Q: The target is the flagellar secretion chaperone FliS from Burkholderia.

Target sequence: MHQQGYENYCASHRDGQTAGASPAQLVVVLMNGLLDELVRVRAHIDAGRYEQKGNGIAKCIAMFAGLTSMLDHDAKVEIVGRLTGLYEYCVRRLNEAGLTLDTALVDEVASLVTTLRDAWAQIDQQHGR

Starting binder: EKEFVKSMSPFELAEFLSKIRGVLTIGNNEFLKRLLEFMKRVFVELSPLDEDKAFYEKLKAVVEKLMAQNEQ

Folding the sequences together gives this model.
Amino acid sequence: MHQQGYENYCASHRDGQTAGASPAQLVVVLMNGLLDELVRVRAHIDAGRYEQKGNGIAKCIAMFAGLTSMLDHDAKVEIVGRLTGLYEYCVRRLNEAGLTLDTALVDEVASLVTTLRDAWAQIDQQHGR
Amino acid sequence: EKEFVKSMSPFELAEFLSKIRGVLTIGNNEFLKRLLEFMKRVFVELSPLDEDKAFYEKLKAVVEKLMAQNEQ
Repeated sequence: MHQQGYENYCASHRDGQTAGASPAQLVVVLMNGLLDELVRVRAHIDAGRYEQKGNGIAKCIAMFAGLTSMLDHDAKVEIVGRLTGLYEYCVRRLNEAGLTLDTALVDEVASLVTTLRDAWAQIDQQHGR
Repeated sequence: EKEFVKSMSPFELAEFLSKIRGVLTIGNNEFLKRLLEFMKRVFVELSPLDEDKAFYEKLKAVVEKLMAQNEQ
């Protein structure tokens, strides 16, 4: 494969198609953003920074909305409905955490997102070969 | 609700998710543009925080690569 011109932004050993973006990579980016924000929400609850906690929960909800919107609801695949329900559950738990200041609920959501993120990341790694 | 994740091993979940890879809406650039607009509103326009802007830039980079791939 000929080495072609490349952007500084891309990997230096790119040969045209080996390092492209994948569907799983987009999901992983969103889930990593979620996990980072959940860490901050937990810290805000612990420190009594309730305005920042509310802002953080709102960001998490936006990221769950993004994850839900990425699913092809027209495909009529049962897994889409189940993942949507799980994301909605996580949103309800986060809203409850914000009302009750119970960081165990934040930890529950983080655990669920970690499980899903790891599964998507495993699929993404295997595909790149 | 959470029963789906709890009832599946990591291997079962990975296999299941691999089957839905083709049902993500990433082949639609109109959708990908709307997703970026929504996330920009939340993480750039409504937030003064540098870490939110950095997250948006990571997301944008992946989405732009996907959109470019869809046009090829």

A: All structures and binding effects here are computed predictions, not measurements.

Q: The first candidate puts lysine in place of Thr25, a binder loop residue that hydrogen-bonds to the backbone of target Met70 and rests against Met70 and Asp72. True or false: relative to the start, this is predicted to favor binding.

A: True, by a wide margin. Lys25 keeps the backbone-to-backbone bond with Met70, still touches Met70 and Asp72, and adds contact with target Leu71 and a hydrogen bond to the Ser69 backbone. Its length, and its positive charge near Asp72, probably suit this stretch. This candidate becomes the template, the best design so far and the base for further edits.

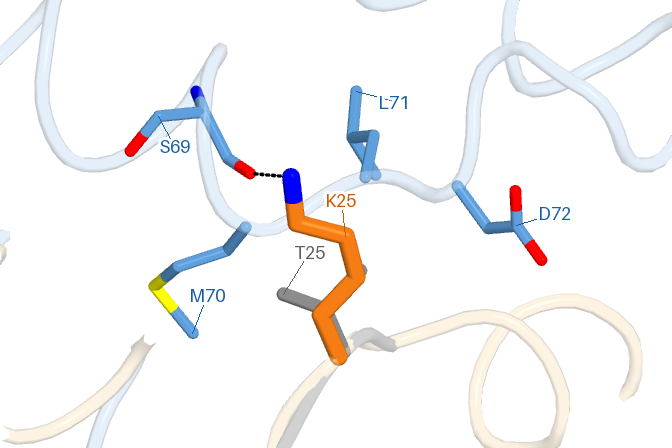
Lysine (orange) in place of Thr25 (gray), with target Ser69, Met70, Leu71 and Asp72 (blue). In every panel, a dashed line is a polar contact in that particular model; the text counts only contacts that most of the models share.

Q: Lys2, near the binder's amino terminus, touches target Tyr89. How is a candidate with glutamate in place of Lys2 expected to bind?

A: About as well as the template, which stays. Glu2 also touches Tyr89, so charge seems to matter little here.

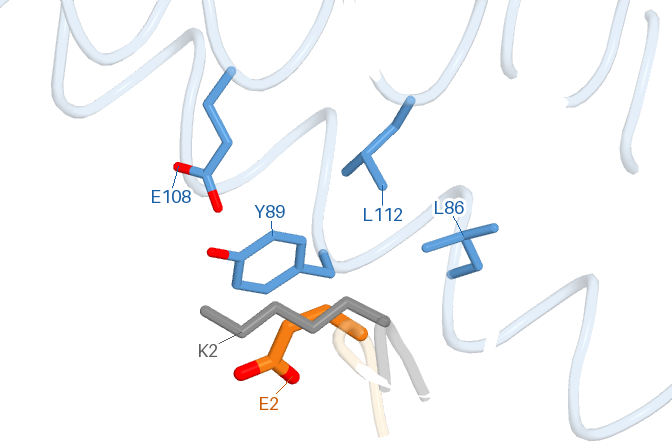
Glutamate in place of Lys2, with target Leu86, Tyr89, Glu108 and Leu112.

Q: Leu59, in binder helix 4, lies against target Val29 and Leu30. Does glutamate in place of Leu59 leave predicted binding unchanged?

A: No, it drops sharply. The candidate has no reliable modelled placement, so its contacts are unknown. Burying a charge against these nonpolar residues is probably costly.

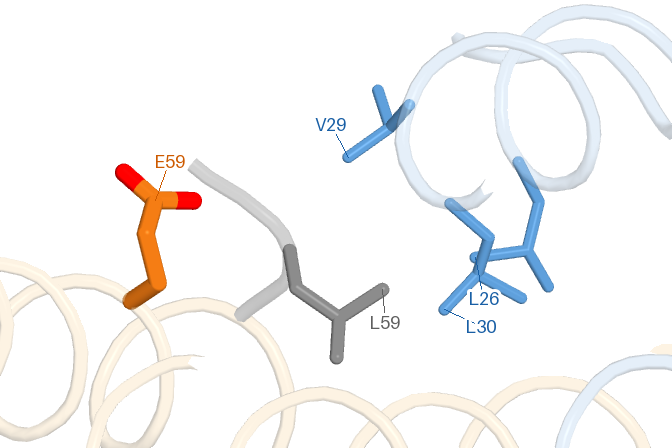
Glutamate in place of Leu59, overlaid on the template's pose, with target Leu26, Val29 and Leu30.

Q: Val23, in binder helix 2, shares a backbone hydrogen bond with target Asp72 and touches Ala75. True or false: glutamate in place of Val23 would favor binding.

A: False; it is predicted to disfavor binding. Glu23 keeps both contacts and reaches target Val77, but it brings a negative charge close to Asp72, and the repulsion likely outweighs the added packing.

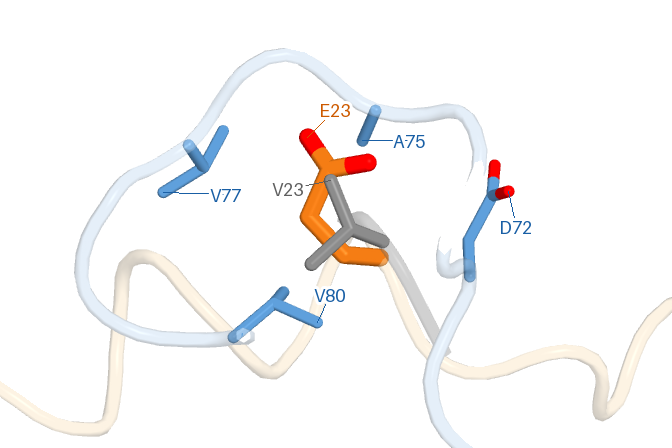
Glutamate in place of Val23, with target Asp72, Ala75, Val77 and Val80.

Q: Lys65, in binder helix 4, touches target Ala21. Describe how the candidate with glutamine in place of Lys65 binds.

A: In the prediction, much as the template does, so the edit is not kept. Gln65 still meets Ala21, a contact that apparently needs no charge.

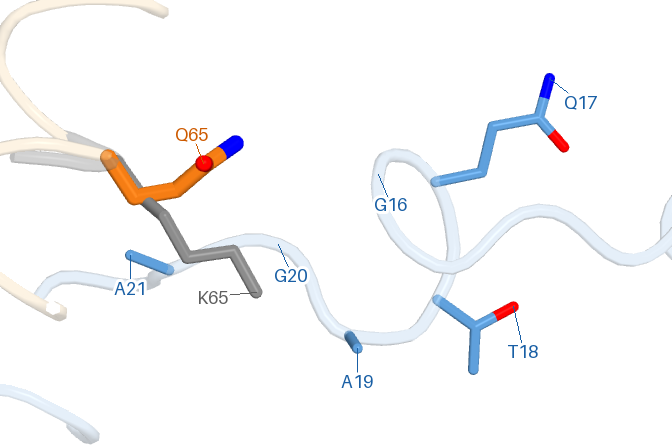
Glutamine in place of Lys65, with target Gly16 through Ala21.

Q: Further along that helix, Gln69 touches target Gly20 and hydrogen-bonds to the Ala21 backbone. Does valine in place of Gln69 leave binding unchanged?

A: No, computed binding goes down. Val69 rests on Ala21, but its side chain cannot form the hydrogen bond, which probably accounts for the loss.

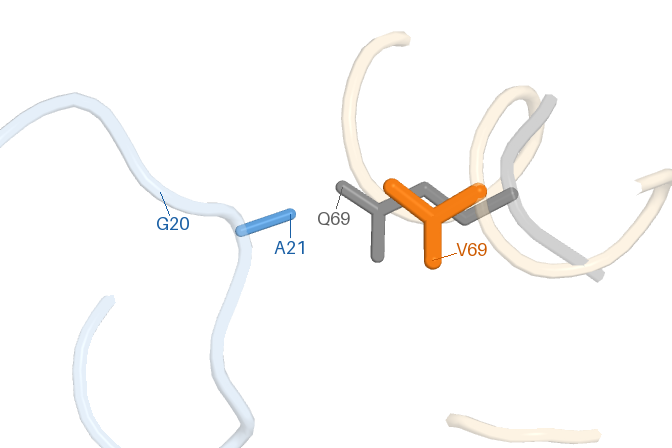
Valine in place of Gln69, with target Gly20 and Ala21.

Q: Phe31, in binder helix 3, sits against target Ser69 and Met70. True or false: leucine in place of Phe31 would favor binding.

A: False; predicted binding is far weaker. Leu31 makes no consistent target contact. Binder Leu35 gains contact with target Gly66 and Met70, but binder Lys25 loses its Ser69 hydrogen bond and its packing against Met70 and Leu71. The ring may both cover this surface and support the neighboring loop.

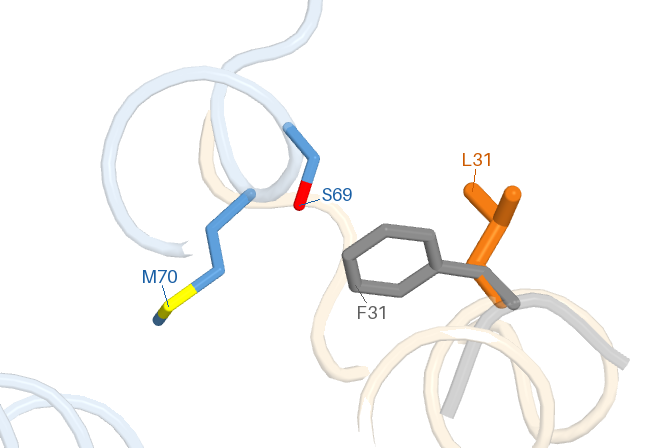
Leucine in place of Phe31, with target Ser69 and Met70.

Q: Phe4, in binder helix 1, leans on target Arg82. How does the candidate with serine in place of Phe4 compare with the template?

A: It is expected to bind more weakly. Ser4 only grazes Arg82, and binder Val5 loses contact with target Thr115. Serine is probably too small to replace a flat ring lying along an arginine.

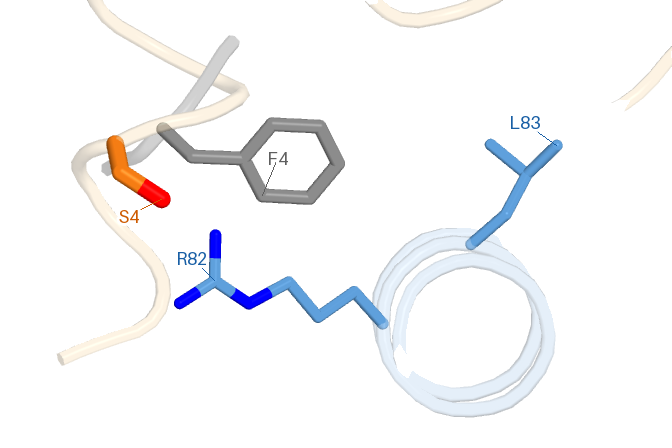
Serine in place of Phe4, with target Arg82 and Leu83.

Q: Ile26, in the binder loop after helix 2, touches target Pro23. Does threonine in place of Ile26 leave binding unchanged?

A: No, predicted binding rises greatly. Thr26 still touches Pro23, while binder Lys19 gains contact with target Ile79 and binder Ala14 loses contact with target Ile123. These shifts do not explain so large a gain, though a smaller, polar residue may suit the loop better. This candidate, carrying Lys25 and Thr26, becomes the template.

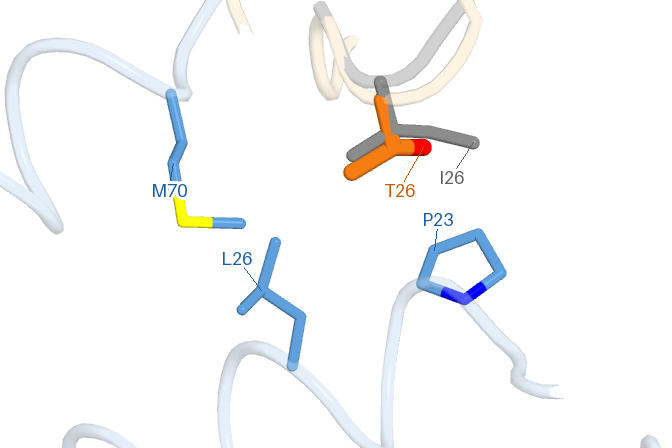
Threonine in place of Ile26, with target Pro23, Leu26 and Met70.

Q: Phe16, in binder helix 2, nestles against target Ile79 and Leu83. True or false: relative to the new template, tyrosine in place of Phe16 would favor binding.

A: False; modelled binding weakens. Tyr16 keeps Ile79 but loses Leu83, and binder Val5, Leu17 and Lys19 also lose some packing. The added hydroxyl probably fits poorly in this nonpolar patch.

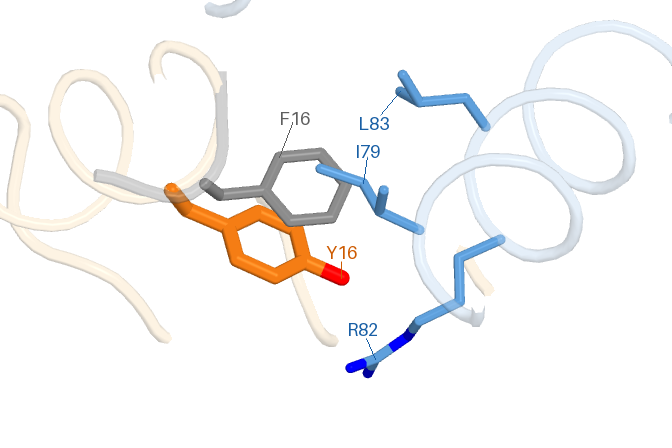
Tyrosine in place of Phe16, with target Ile79, Arg82 and Leu83.

Q: Leu35, in binder helix 3, only brushes target Leu26, Gly66 and Ser69. Describe binding with phenylalanine in place of Leu35.

A: It is predicted to be weaker than the template's. Phe35 presses against target Leu26, Leu30, Gly66 and Met70, yet binder Val5 loses target Leu86 and binder Arg21 loses target Trp120. The larger ring may gain its contacts by unsettling the fit elsewhere.

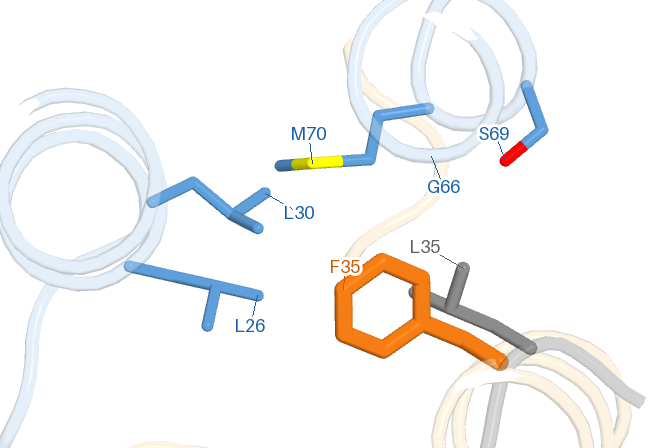
Phenylalanine in place of Leu35, with target Leu26, Leu30, Gly66, Ser69 and Met70.

Q: Phe55, in binder helix 4, covers target Val29, Leu30, Gly33 and Met63. Does asparagine in place of Phe55 leave binding unchanged?

A: No, computed binding falls steeply. Asn55 hydrogen-bonds to target Asp36 but gives up the ring's packing. That polar contact is probably a poor trade for burying a hydrophobic patch.

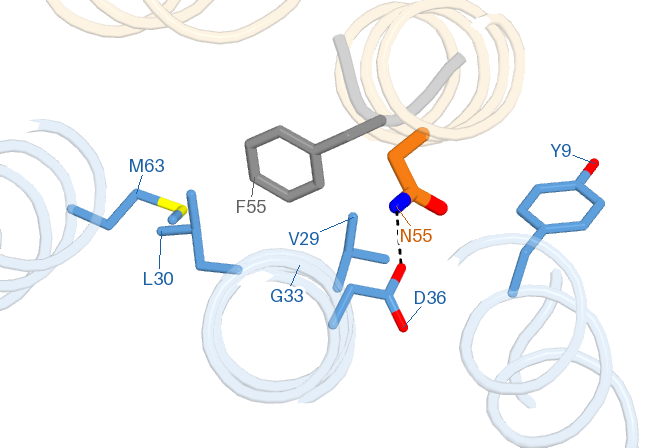
Asparagine in place of Phe55, with target Val29, Leu30, Gly33, Asp36 and Met63.

Q: In this template, binder Lys2 only skims target Tyr89. True or false: threonine in place of Lys2 would favor binding.

A: False; predicted binding is essentially unaffected, and the template stays. Thr2 touches target Leu86, Tyr89 and Leu112, while binder Val5 loses Leu86. As with glutamate, the position appears tolerant.

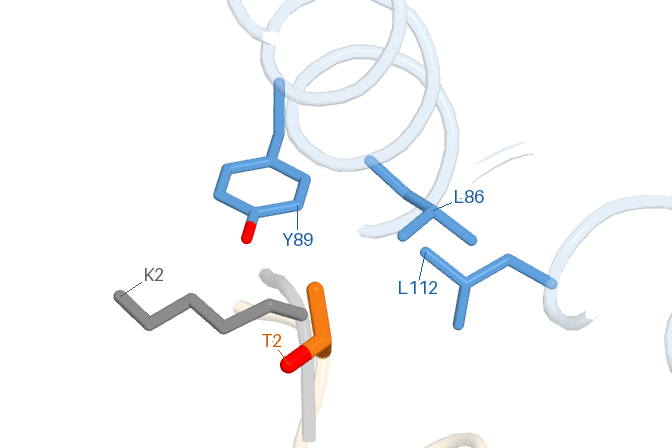
Threonine in place of Lys2, with target Leu86, Tyr89 and Leu112.

Q: Binder Leu59 still rests on target Val29 and Leu30. How does the candidate with tyrosine in place of Leu59 bind?

A: Far more weakly than the template, by prediction. Tyr59 keeps both contacts and adds target Leu26, so the contacts do not explain the drop. Taken with glutamate, it suggests that the site prefers a moderately sized, wholly nonpolar side chain.

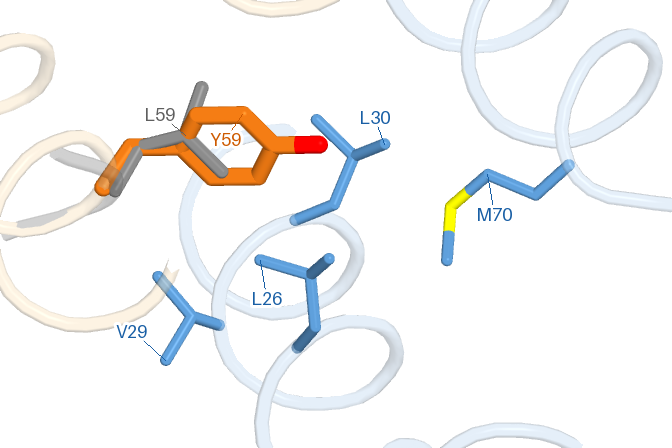
Tyrosine in place of Leu59, with target Leu26, Val29 and Leu30.

Q: Leu17, in binder helix 2, contacts target Ala119, Trp120 and Ile123. Does glutamate in place of Leu17 leave binding unchanged?

A: No, modelled binding goes down. Glu17 retains only Ile123, and binder Ile20 loses target Leu71 and Leu83. A carboxylate likely sits badly on this hydrophobic surface and shifts the helix.

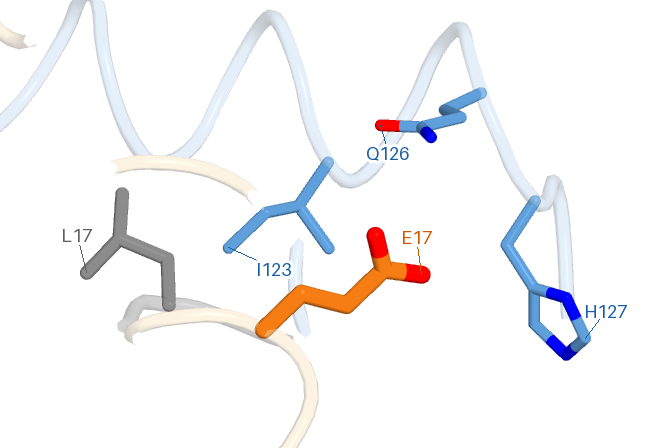
Glutamate in place of Leu17, with the template overlaid on the new pose beside target Ile123, Gln126 and His127.

Q: Met39, in binder helix 3, lightly touches target Leu30, Ala62, Met63 and Gly66. Describe binding with serine in place of Met39.

A: It is expected to be much weaker than the template's. Ser39 has no stable target contact. Losing such light contacts hardly explains the size of the drop; methionine may fill space between the binder's helices and the target.

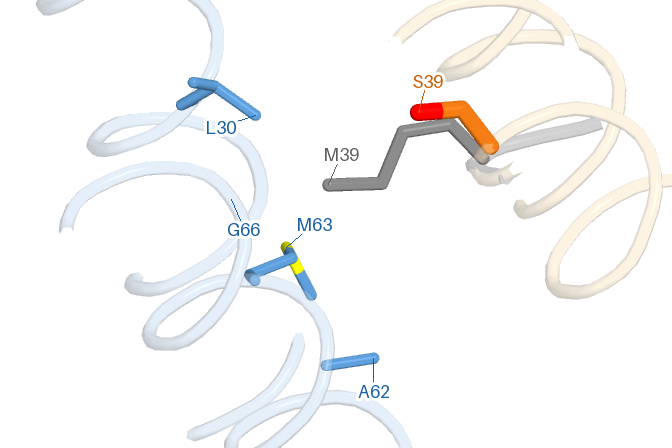
Serine in place of Met39, with target Leu30, Ala62, Met63 and Gly66.

Q: Which design comes out best overall?

A: The one with lysine in place of Thr25 and threonine in place of Ile26. Its interface is modelled with confidence, and it is predicted to bind far better than the start.

Its sequence: EKEFVKSMSPFELAEFLSKIRGVLKTGNNEFLKRLLEFMKRVFVELSPLDEDKAFYEKLKAVVEKLMAQNEQ

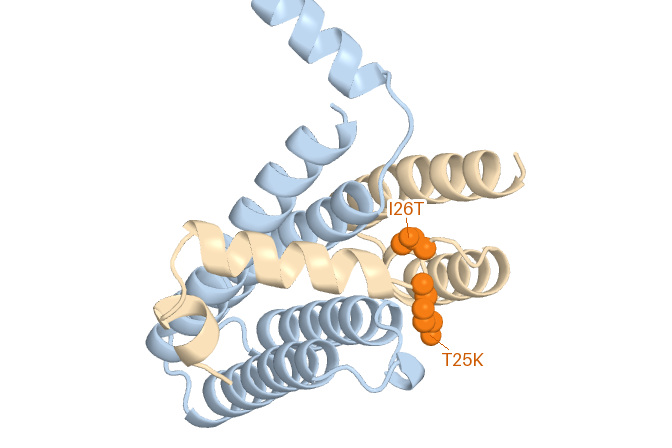
The final complex, with the target pale blue, the binder pale orange, and Lys25 and Thr26 as orange spheres.

Q: What does this target want from a binder?

A: The predictions favor a broad hydrophobic face. On one side, binder Phe16 and Leu17 cover target Ile79, Leu83, Ala119, Trp120 and Ile123, with the ring of binder Phe4 against target Arg82. On the other, the binder's aromatic Phe55 and aliphatic Leu59 cover target Val29 and Leu30, and its long, nonpolar Met39 matters despite only light contact.

Around target Ser69 to Asp72, they favor a binder loop that pairs its backbone with the target's and carries Lys25 and the small, polar Thr26, with the ring of Phe31 alongside. At the edge, binder Gln69 supplies a useful hydrogen bond to target Ala21, while positions 2 and 65 tolerate the edits tried.

They disfavor negative charge on the hydrophobic face or beside target Asp72, smaller side chains at binder positions 4, 31, 39 and 55, and bulkier ones at 16, 35 and 59, even where the bulk adds contacts.